The target is a putative transcriptional regulator from Kangiellaceae.

Target sequence: MSNKALLGKRAEDLSNLIEQQTQPIFDSLGIIVPIKSCSTLLCLQEVAHSSLADIARKLEQSHQLVKQKLPKLIKLGLIKQQPDKEDKRRTLYSLTTKGISQTSKIQTYLAQSEQLVESISKDVGIDVFEAIDKAIKTMQEKTLWERYKGAP

Starting minibinder sequence: SIREVLRKLAEEWAIRVSRGESDEADETANEFLPAARRYAREVGNPEAFRIGLQAFVDFIEERQ

Here is the predicted structure of the unmutated complex.
Amino acid sequence: MSNKALLGKRAEDLSNLIEQQTQPIFDSLGIIVPIKSCSTLLCLQEVAHSSLADIARKLEQSHQLVKQKLPKLIKLGLIKQQPDKEDKRRTLYSLTTKGISQTSKIQTYLAQSEQLVESISKDVGIDVFEAIDKAIKTMQEKTLWERYKGAP
Amino acid sequence: SIREVLRKLAEEWAIRVSRGESDEADETANEFLPAARRYAREVGNPEAFRIGLQAFVDFIEERQ
């Protein structure tokens, strides 16, 4: 796995490692929210009583990805659903009291987590977050397909 | 005032919980969030939202 052509695999490895290493921190802080669902709860903290479409749009995630996260959040007692009184074709989601308490704990961690990211970058010798952010932006501006077709 | 609104919401939440009215308590807690944001904007201090929310969360956890 030392081949640069396997960039996607290394990005996945990094993502998995971050998730694995964040879990004991969440455990120590009493955060029971699945790490990959934190943004969904933060979305509902910003706009109470949101539909699936509203959440997906704000998070810039597919409807299917957001829909996959909701059942566990309901089972954990963090969110609940109700019919939209003004549009009965829609379901609205909102935080429970427990969900509000959990999202507050997440916000506290996020406020502190910048130092963790800075520590990683110091050890590596480059700003890792900025490097990844720039890679994402340049790929959004010129796709892999465009780069492939334009190669000499 | 927004401070009075926040205090009243916390008191209402506590009353709903004491009566076993969990759905109503959840709704009251959801009203606290935008009210706390309005307060932070009015006083010009983003930390006021975080401080107010944490105080409310501490209040919630003391009763659970």
């Amino acid at each position: 796995m030392s081949n640069k052509a396997l960039l996607g695999k290394r990005a996945e490895d990094l993502s998995n490692l971050i998730e694995q290493q964040t879990q004991p921190i969440f455990d120590s802080l009493g955060i029971i929210v699945p790490i990959k669902s934190c943004s969904t709860l933060l979305c509902l903290q910003e706009v109470a009583h949101s539909s699936l479409a509203d959440i997906a749009r704000k998070l810039e995630q597919s409807h299917q990805l957001v829909k996959q996260k909701l059942p566990k959040l309901i089972k954990l007692g963090l969110i609940k659903q109700q019919p939209d009184k003004e549009d009965k074709r829609r379901t609205l989601y909102s935080l429970t009291t427990k969900g509000i308490s959990q999202t507050s704990k997440i916000q506290t961690y996020l406020a502190q987590s910048e130092q963790l990211v800075e520590s990683i970058s110091k050890d590596v010798g480059i700003d890792v977050f900025e490097a990844i952010d720039k890679a994402i932006k340049t790929m959004q501006e010129k796709t892999l397909w465009e780069r492939y077709k334009g190669a000499p | 005032s927004i401070r009075e609104v926040l205090r009243k919401l916390a008191e209402e939440w506590a009353i709903r919980v004491s009566r076993g009215e969990s759905d109503e308590a959840d709704e009251t807690a959801n009203e606290f969030l935008p009210a706390a944001r309005r307060y932070a904007r009015e006083v010009g201090n983003p930390e006021a939202f975080r401080i107010g929310l944490q105080a409310f969360v501490d209040f919630i956890e003391e009763r659970q």

Nothing here rests on measurement; all structures and outcomes are computed predictions.

## Positions 26 and 53

Does changing the binder's aspartate 26 and leucine 53 to glutamine leave it binding the target better or worse than the parent sequence, here the starting design?

Far worse, by prediction, so neither change stays. Asp26 forms a salt bridge with target Lys80 and hydrogen bonds with target Thr97, while Leu53 rests against target Ser104. The candidate cannot be placed confidently, though losing the negative charge is a plausible cost.

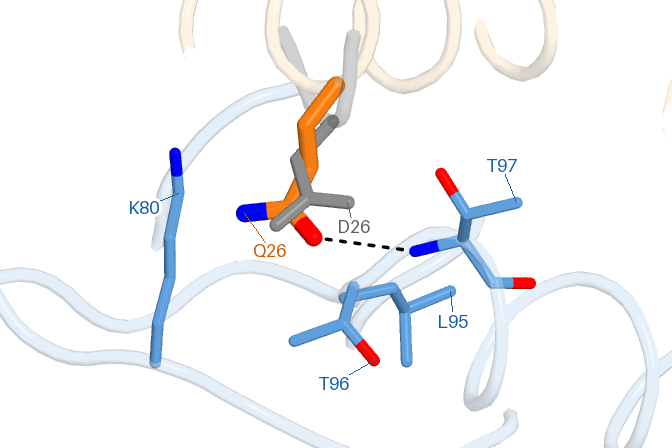
Aspartate 26 to glutamine, with the old side chain gray, the new one orange, and target Lys80, Thr96 and Thr97 blue. Throughout, dashed lines are the polar contacts of just the one model drawn; some don't hold up in repeat predictions, and the text doesn't count them.

## Positions 26 and 30

With aspartate 26 changed to leucine and asparagine 30 to aspartate, does the binder hold more tightly or more loosely?

Much more loosely, the prediction says, and the parent sequence stands. No reliable pose emerges. Leucine cannot reproduce Asp26's polar bonds, and aspartate lacks the amide that Asn30 may need for its hydrogen bond to the backbone of target Leu95.

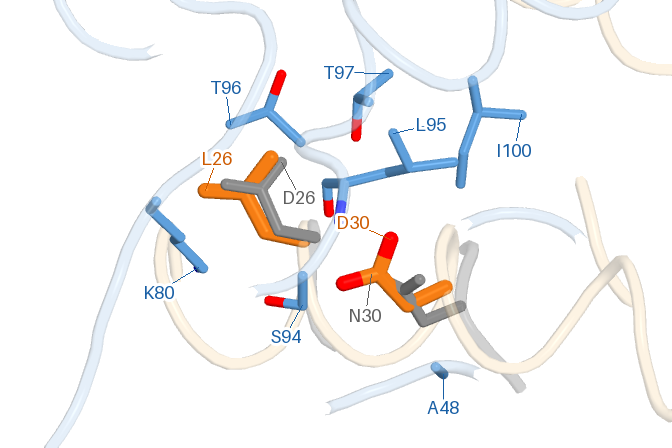
Aspartate 26 to leucine and asparagine 30 to aspartate, overlaid on the earlier pose near target Ala48, Lys80, Leu95 and Thr97.

## Positions 29 and 54

Does changing alanine 29 to leucine and glutamine 54 to tyrosine reduce affinity?

Yes, predicted affinity falls sharply, and both are dropped. Ala29 only grazes target Thr97 and Ile100, as Gln54 does target Ser104 and Thr108. Bulkier side chains may not fit, though their placement is uncertain.

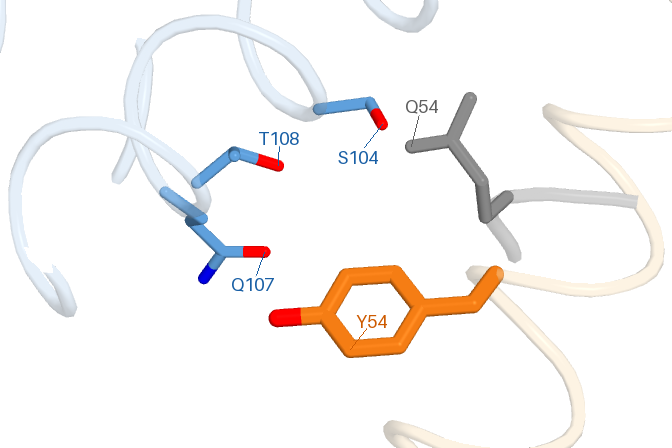
Glutamine 54 to tyrosine, beside target Ser104, Gln107 and Thr108.

## Positions 13 and 37

Is the candidate changing tryptophan 13 to phenylalanine and arginine 37 to asparagine a stronger binder?

No, it is modelled as far weaker and is discarded. Its contacts are unresolved, but phenylalanine lacks the ring nitrogen that hydrogen-bonds to target Thr97, and asparagine cannot keep Arg37's salt bridge with target Glu46.

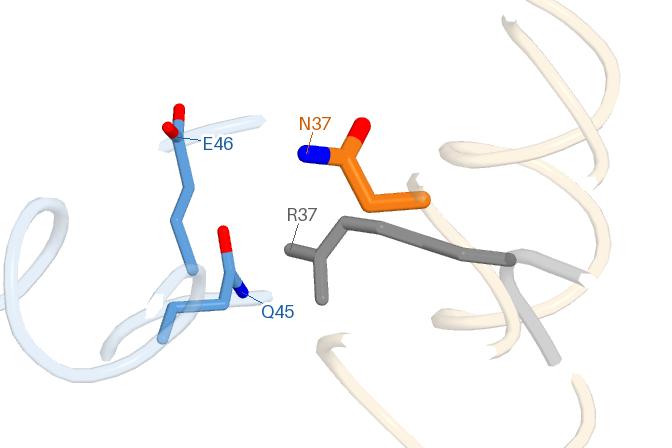
Arginine 37 to asparagine, beside target Gln45 and Glu46.

## Positions 58 and 63

Would changing aspartate 58 to arginine and arginine 63 to asparagine be expected to raise or lower binding?

Raise it, most likely, and both enter the parent sequence. Neither position touches the target steadily, before or after. Elsewhere, Asn30 loses contact with target Ala48, and Glu61 its hydrogen bond to target Ser101. The contacts do not explain the predicted gain.

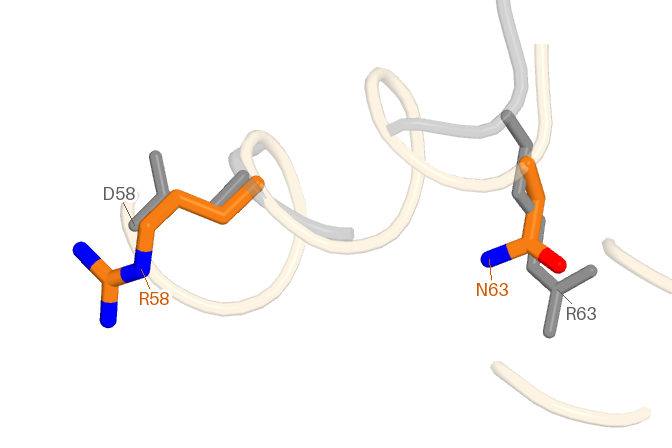
Aspartate 58 to arginine and arginine 63 to asparagine, with no target residue close enough to draw.

## Positions 26 and 33

Does changing both aspartate 26 and leucine 33 to tyrosine leave binding better or worse?

Much worse, as computed, so neither is kept. Leu33 nestles against target Gln45 and Ile100. With no dependable pose, one can only infer that the rings crowd the interface and that target Lys80 misses its acidic partner.

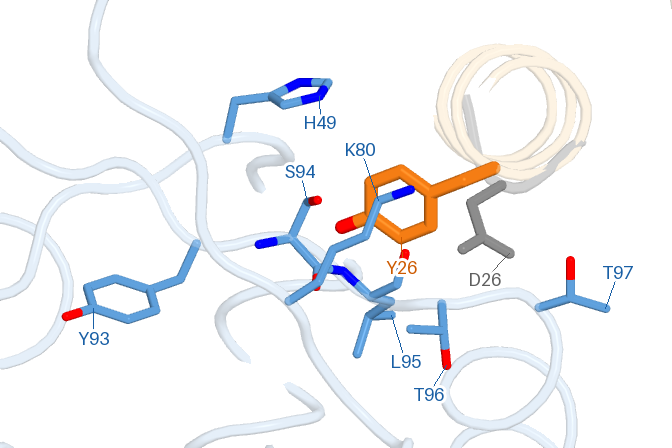
Aspartate 26 to tyrosine, overlaid on the earlier pose near target His49, Lys80 and Thr97.

## Positions 33 and 60

Does changing leucine 33 and isoleucine 60 to phenylalanine reduce affinity?

Yes, the predicted loss is large, and the parent sequence remains. Leu33 meets target Gln45 and Ile100, and Ile60 leans on target Thr97. The candidate's arrangement is uncertain, but both positions stay hydrophobic, which suggests a problem of size or shape.

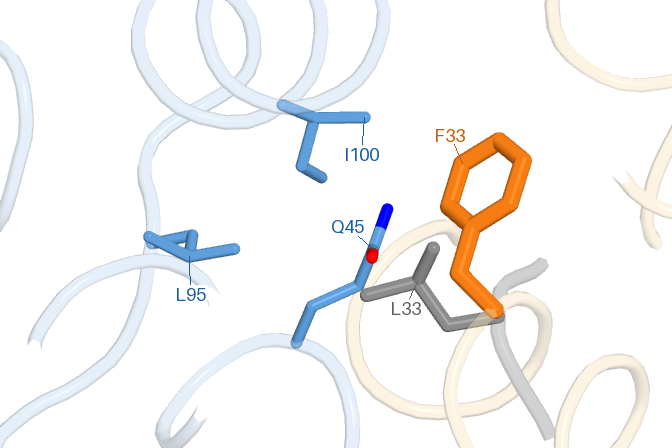
Leucine 33 to phenylalanine, among target Gln45, Leu95 and Ile100.

## Positions 25 and 33

Does changing alanine 25 to glutamate and leucine 33 to isoleucine give a stronger binder?

No, a far weaker one is predicted and set aside. Its pose is unclear. Glutamate adds bulk and charge where Ala25 brushes target Thr97, and isoleucine, branching nearer the backbone than leucine, may fit target Ile100 less well.

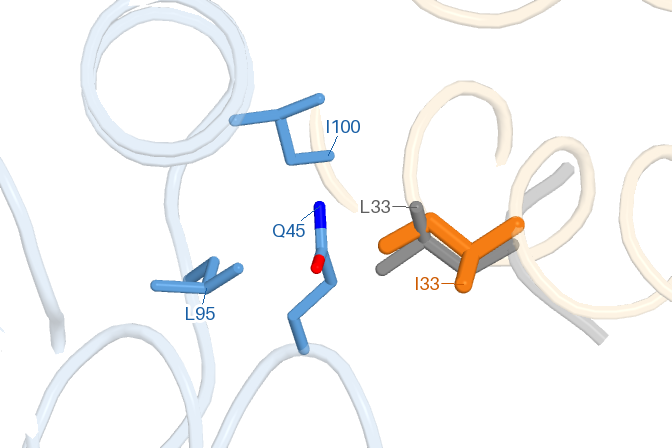
Leucine 33 to isoleucine, among target Gln45, Leu95 and Ile100.

## Positions 37 and 53

Should changing arginine 37 to lysine and leucine 53 to serine raise or lower binding?

Lower it greatly, by prediction, so both are rejected. Lys37 forms a salt bridge with target Glu46 but loses arginine's packing there and its hydrogen bond to the target's Gln45 backbone. Ser53 hardly reaches target Ser104, where leucine sits snugly. Elsewhere, Phe49 leaves target Gln45, while Glu61 regains its bond to target Ser101. Lost packing may outweigh the polar gains.

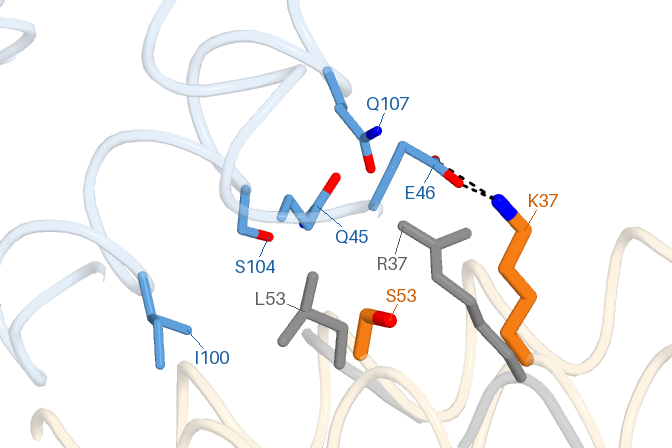
Arginine 37 to lysine and leucine 53 to serine, with target Gln45, Glu46 and Ser104.

## Positions 49 and 61

Is binding better or worse after changing phenylalanine 49 and glutamate 61 to isoleucine?

Far worse in the model, and neither carries forward. Phe49 lies against target Gln45, while Glu61 skims target Ser101 and Lys105. The new contacts cannot be trusted, but losing either the broad ring or the charge could matter.

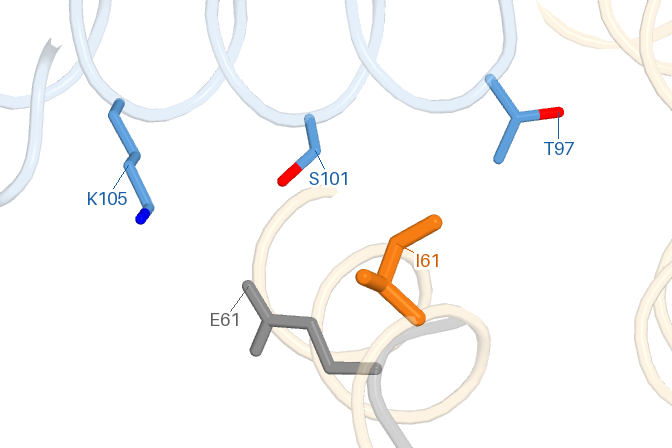
Glutamate 61 to isoleucine, near target Thr97, Ser101 and Lys105.

## Positions 23 and 26

Does the candidate changing aspartate 23 to arginine and aspartate 26 to glutamate bind more tightly or more loosely?

It is expected to bind much more loosely and is dropped. Both aspartates form salt bridges with target Lys80. Arginine could repel that lysine, and glutamate may be too long for the bonds to target Thr97, though no convincing pose confirms either idea.

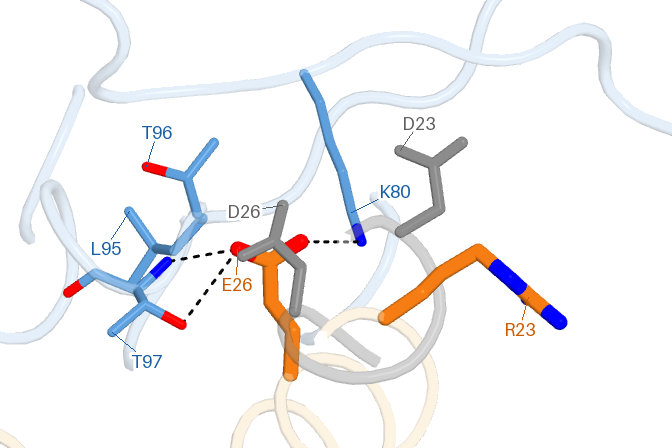
Aspartate 23 to arginine and aspartate 26 to glutamate, near target Lys80 and Thr97.

## Positions 29 and 49

Is affinity reduced by changing alanine 29 to serine and phenylalanine 49 to valine?

Yes, computed affinity drops steeply, leaving the parent sequence in place. The candidate has no well-defined placement. Serine brings a hydroxyl near hydrophobic target Ile100, and valine may be too short to replace Phe49 against target Gln45.

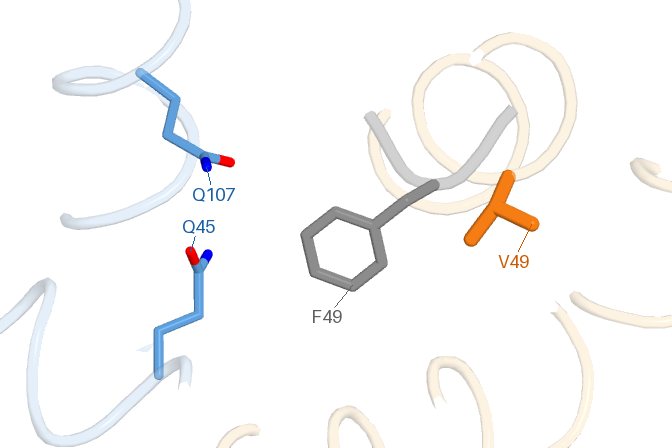
Phenylalanine 49 to valine, overlaid on the earlier pose near target Gln45 and Gln107.

## Positions 26 and 61

Is the binder stronger with aspartate 26 changed to asparagine and glutamate 61 to arginine?

No, it is predicted to be much weaker, and neither change survives. Although the pose is doubtful, charge offers a possible reason: asparagine forfeits the salt bridge with target Lys80, and arginine puts a positive charge near target Lys105.

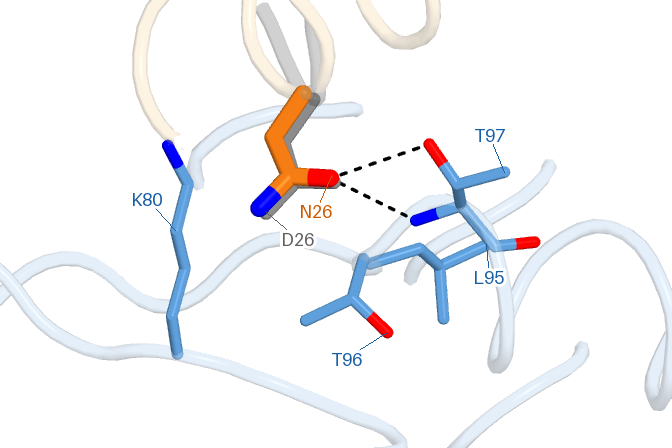
Aspartate 26 to asparagine, near target Lys80, Thr96 and Thr97.

## Positions 2 and 13

Would changing isoleucine 2 to glutamate and tryptophan 13 to tyrosine raise or lower binding?

It is expected to lower it by a lot, so neither change is adopted. Tyr13 still presses against target Thr97 but lacks tryptophan's hydrogen bond, and the backbone hydrogen bond between Asp23 and target Lys80 disappears. Position 2 has no steady target contact either way, though glutamate could affect the binder's fold.

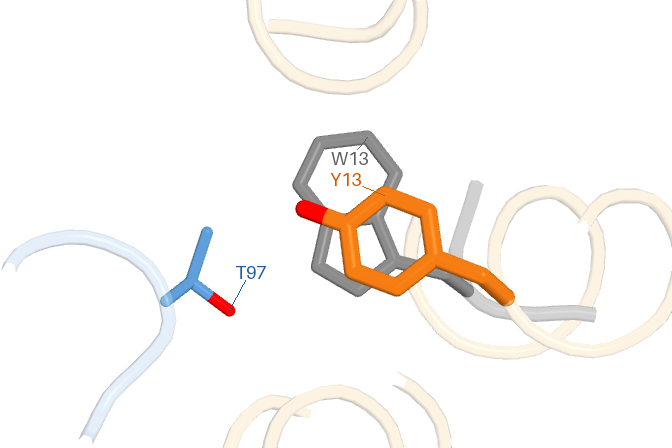
Tryptophan 13 to tyrosine, beside target Thr97.

## Positions 29 and 63

Does changing alanine 29 to glycine and asparagine 63 back to arginine leave binding better or worse?

Better, by prediction, and this becomes the parent sequence. Ala29 grazes target Thr97 and Ile100, Gly29 only the latter, and position 63 still has no steady contact. Trp13 now meets target Ile100, Asn30 returns to target Ala48, and Arg37 gains a hydrogen bond to target Gln45. Asp23 loses its backbone hydrogen bond with target Lys80, and Ile60 its contact with target Thr97. Removing a methyl group may let the helix settle differently, but that change is not tested alone.

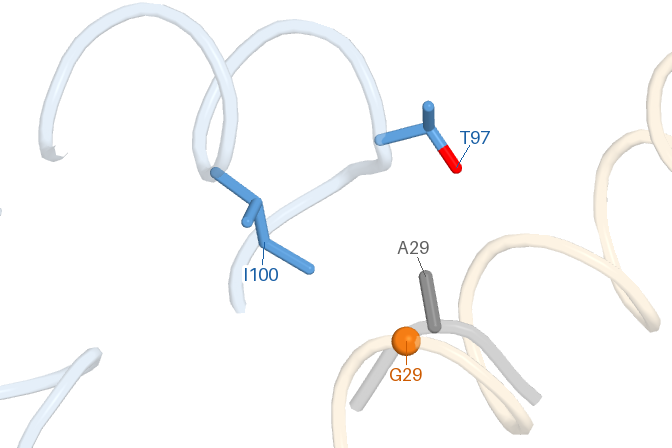
Alanine 29 to glycine, beside target Thr97 and Ile100.

## Positions 34 and 52

Does the candidate changing proline 34 to valine and glycine 52 to leucine bind more tightly or more loosely?

More tightly, as modelled, and both changes are kept. Neither position contacts the target steadily in either design. Ile60 returns to target Thr97, while Trp13 leaves target Ile100 and Arg50 leaves target Gln107 and Ala111. These shifts offer no clear explanation; replacing proline and glycine may stabilize the binder's helices.

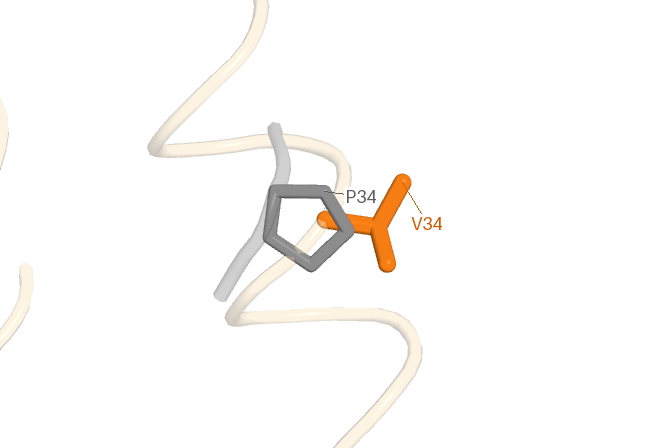
Proline 34 to valine, with no target residue near enough to show.

## The resulting design

Which design is best overall?

The one changing alanine 29 to glycine, proline 34 to valine, glycine 52 to leucine and aspartate 58 to arginine. It is predicted to bind far better than the start, with a confidently modelled interface.

Final sequence: SIREVLRKLAEEWAIRVSRGESDEADETGNEFLVAARRYAREVGNPEAFRILLQAFVRFIEERQ

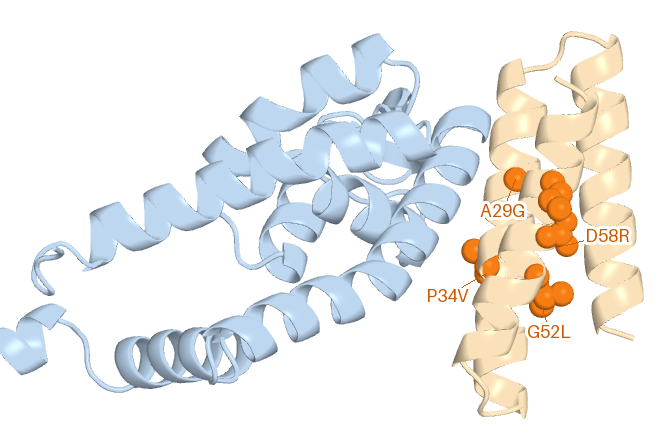
The final complex, with the target pale blue, the binder pale orange and side chains that differ from the start as orange spheres.

What does this target want from a binder?

The predictions favor aspartates at binder positions 23 and 26 facing target Lys80, with Asp26 and Trp13 hydrogen-bonding to target Thr97. Further polar links join Glu27 to target His49, Asn30 to the target's Leu95 backbone, Arg37 to target Gln45 and Glu61 to target Lys105. The binder's Leu33, Phe49, Leu53, Val57 and Ile60 supply hydrophobic packing across target Gln45, Thr97, Ile100, Ser101 and Ser104.

The predictions also favor a tiny residue at binder position 29, and every improvement includes a change outside the steady contacts. They argue against replacing Asp26, even conservatively, reshaping Leu33, shrinking Trp13, Arg37 or Phe49, making Leu53 polar, or putting arginine near the target's lysines. Because all changes come in pairs, each single-position preference remains an inference.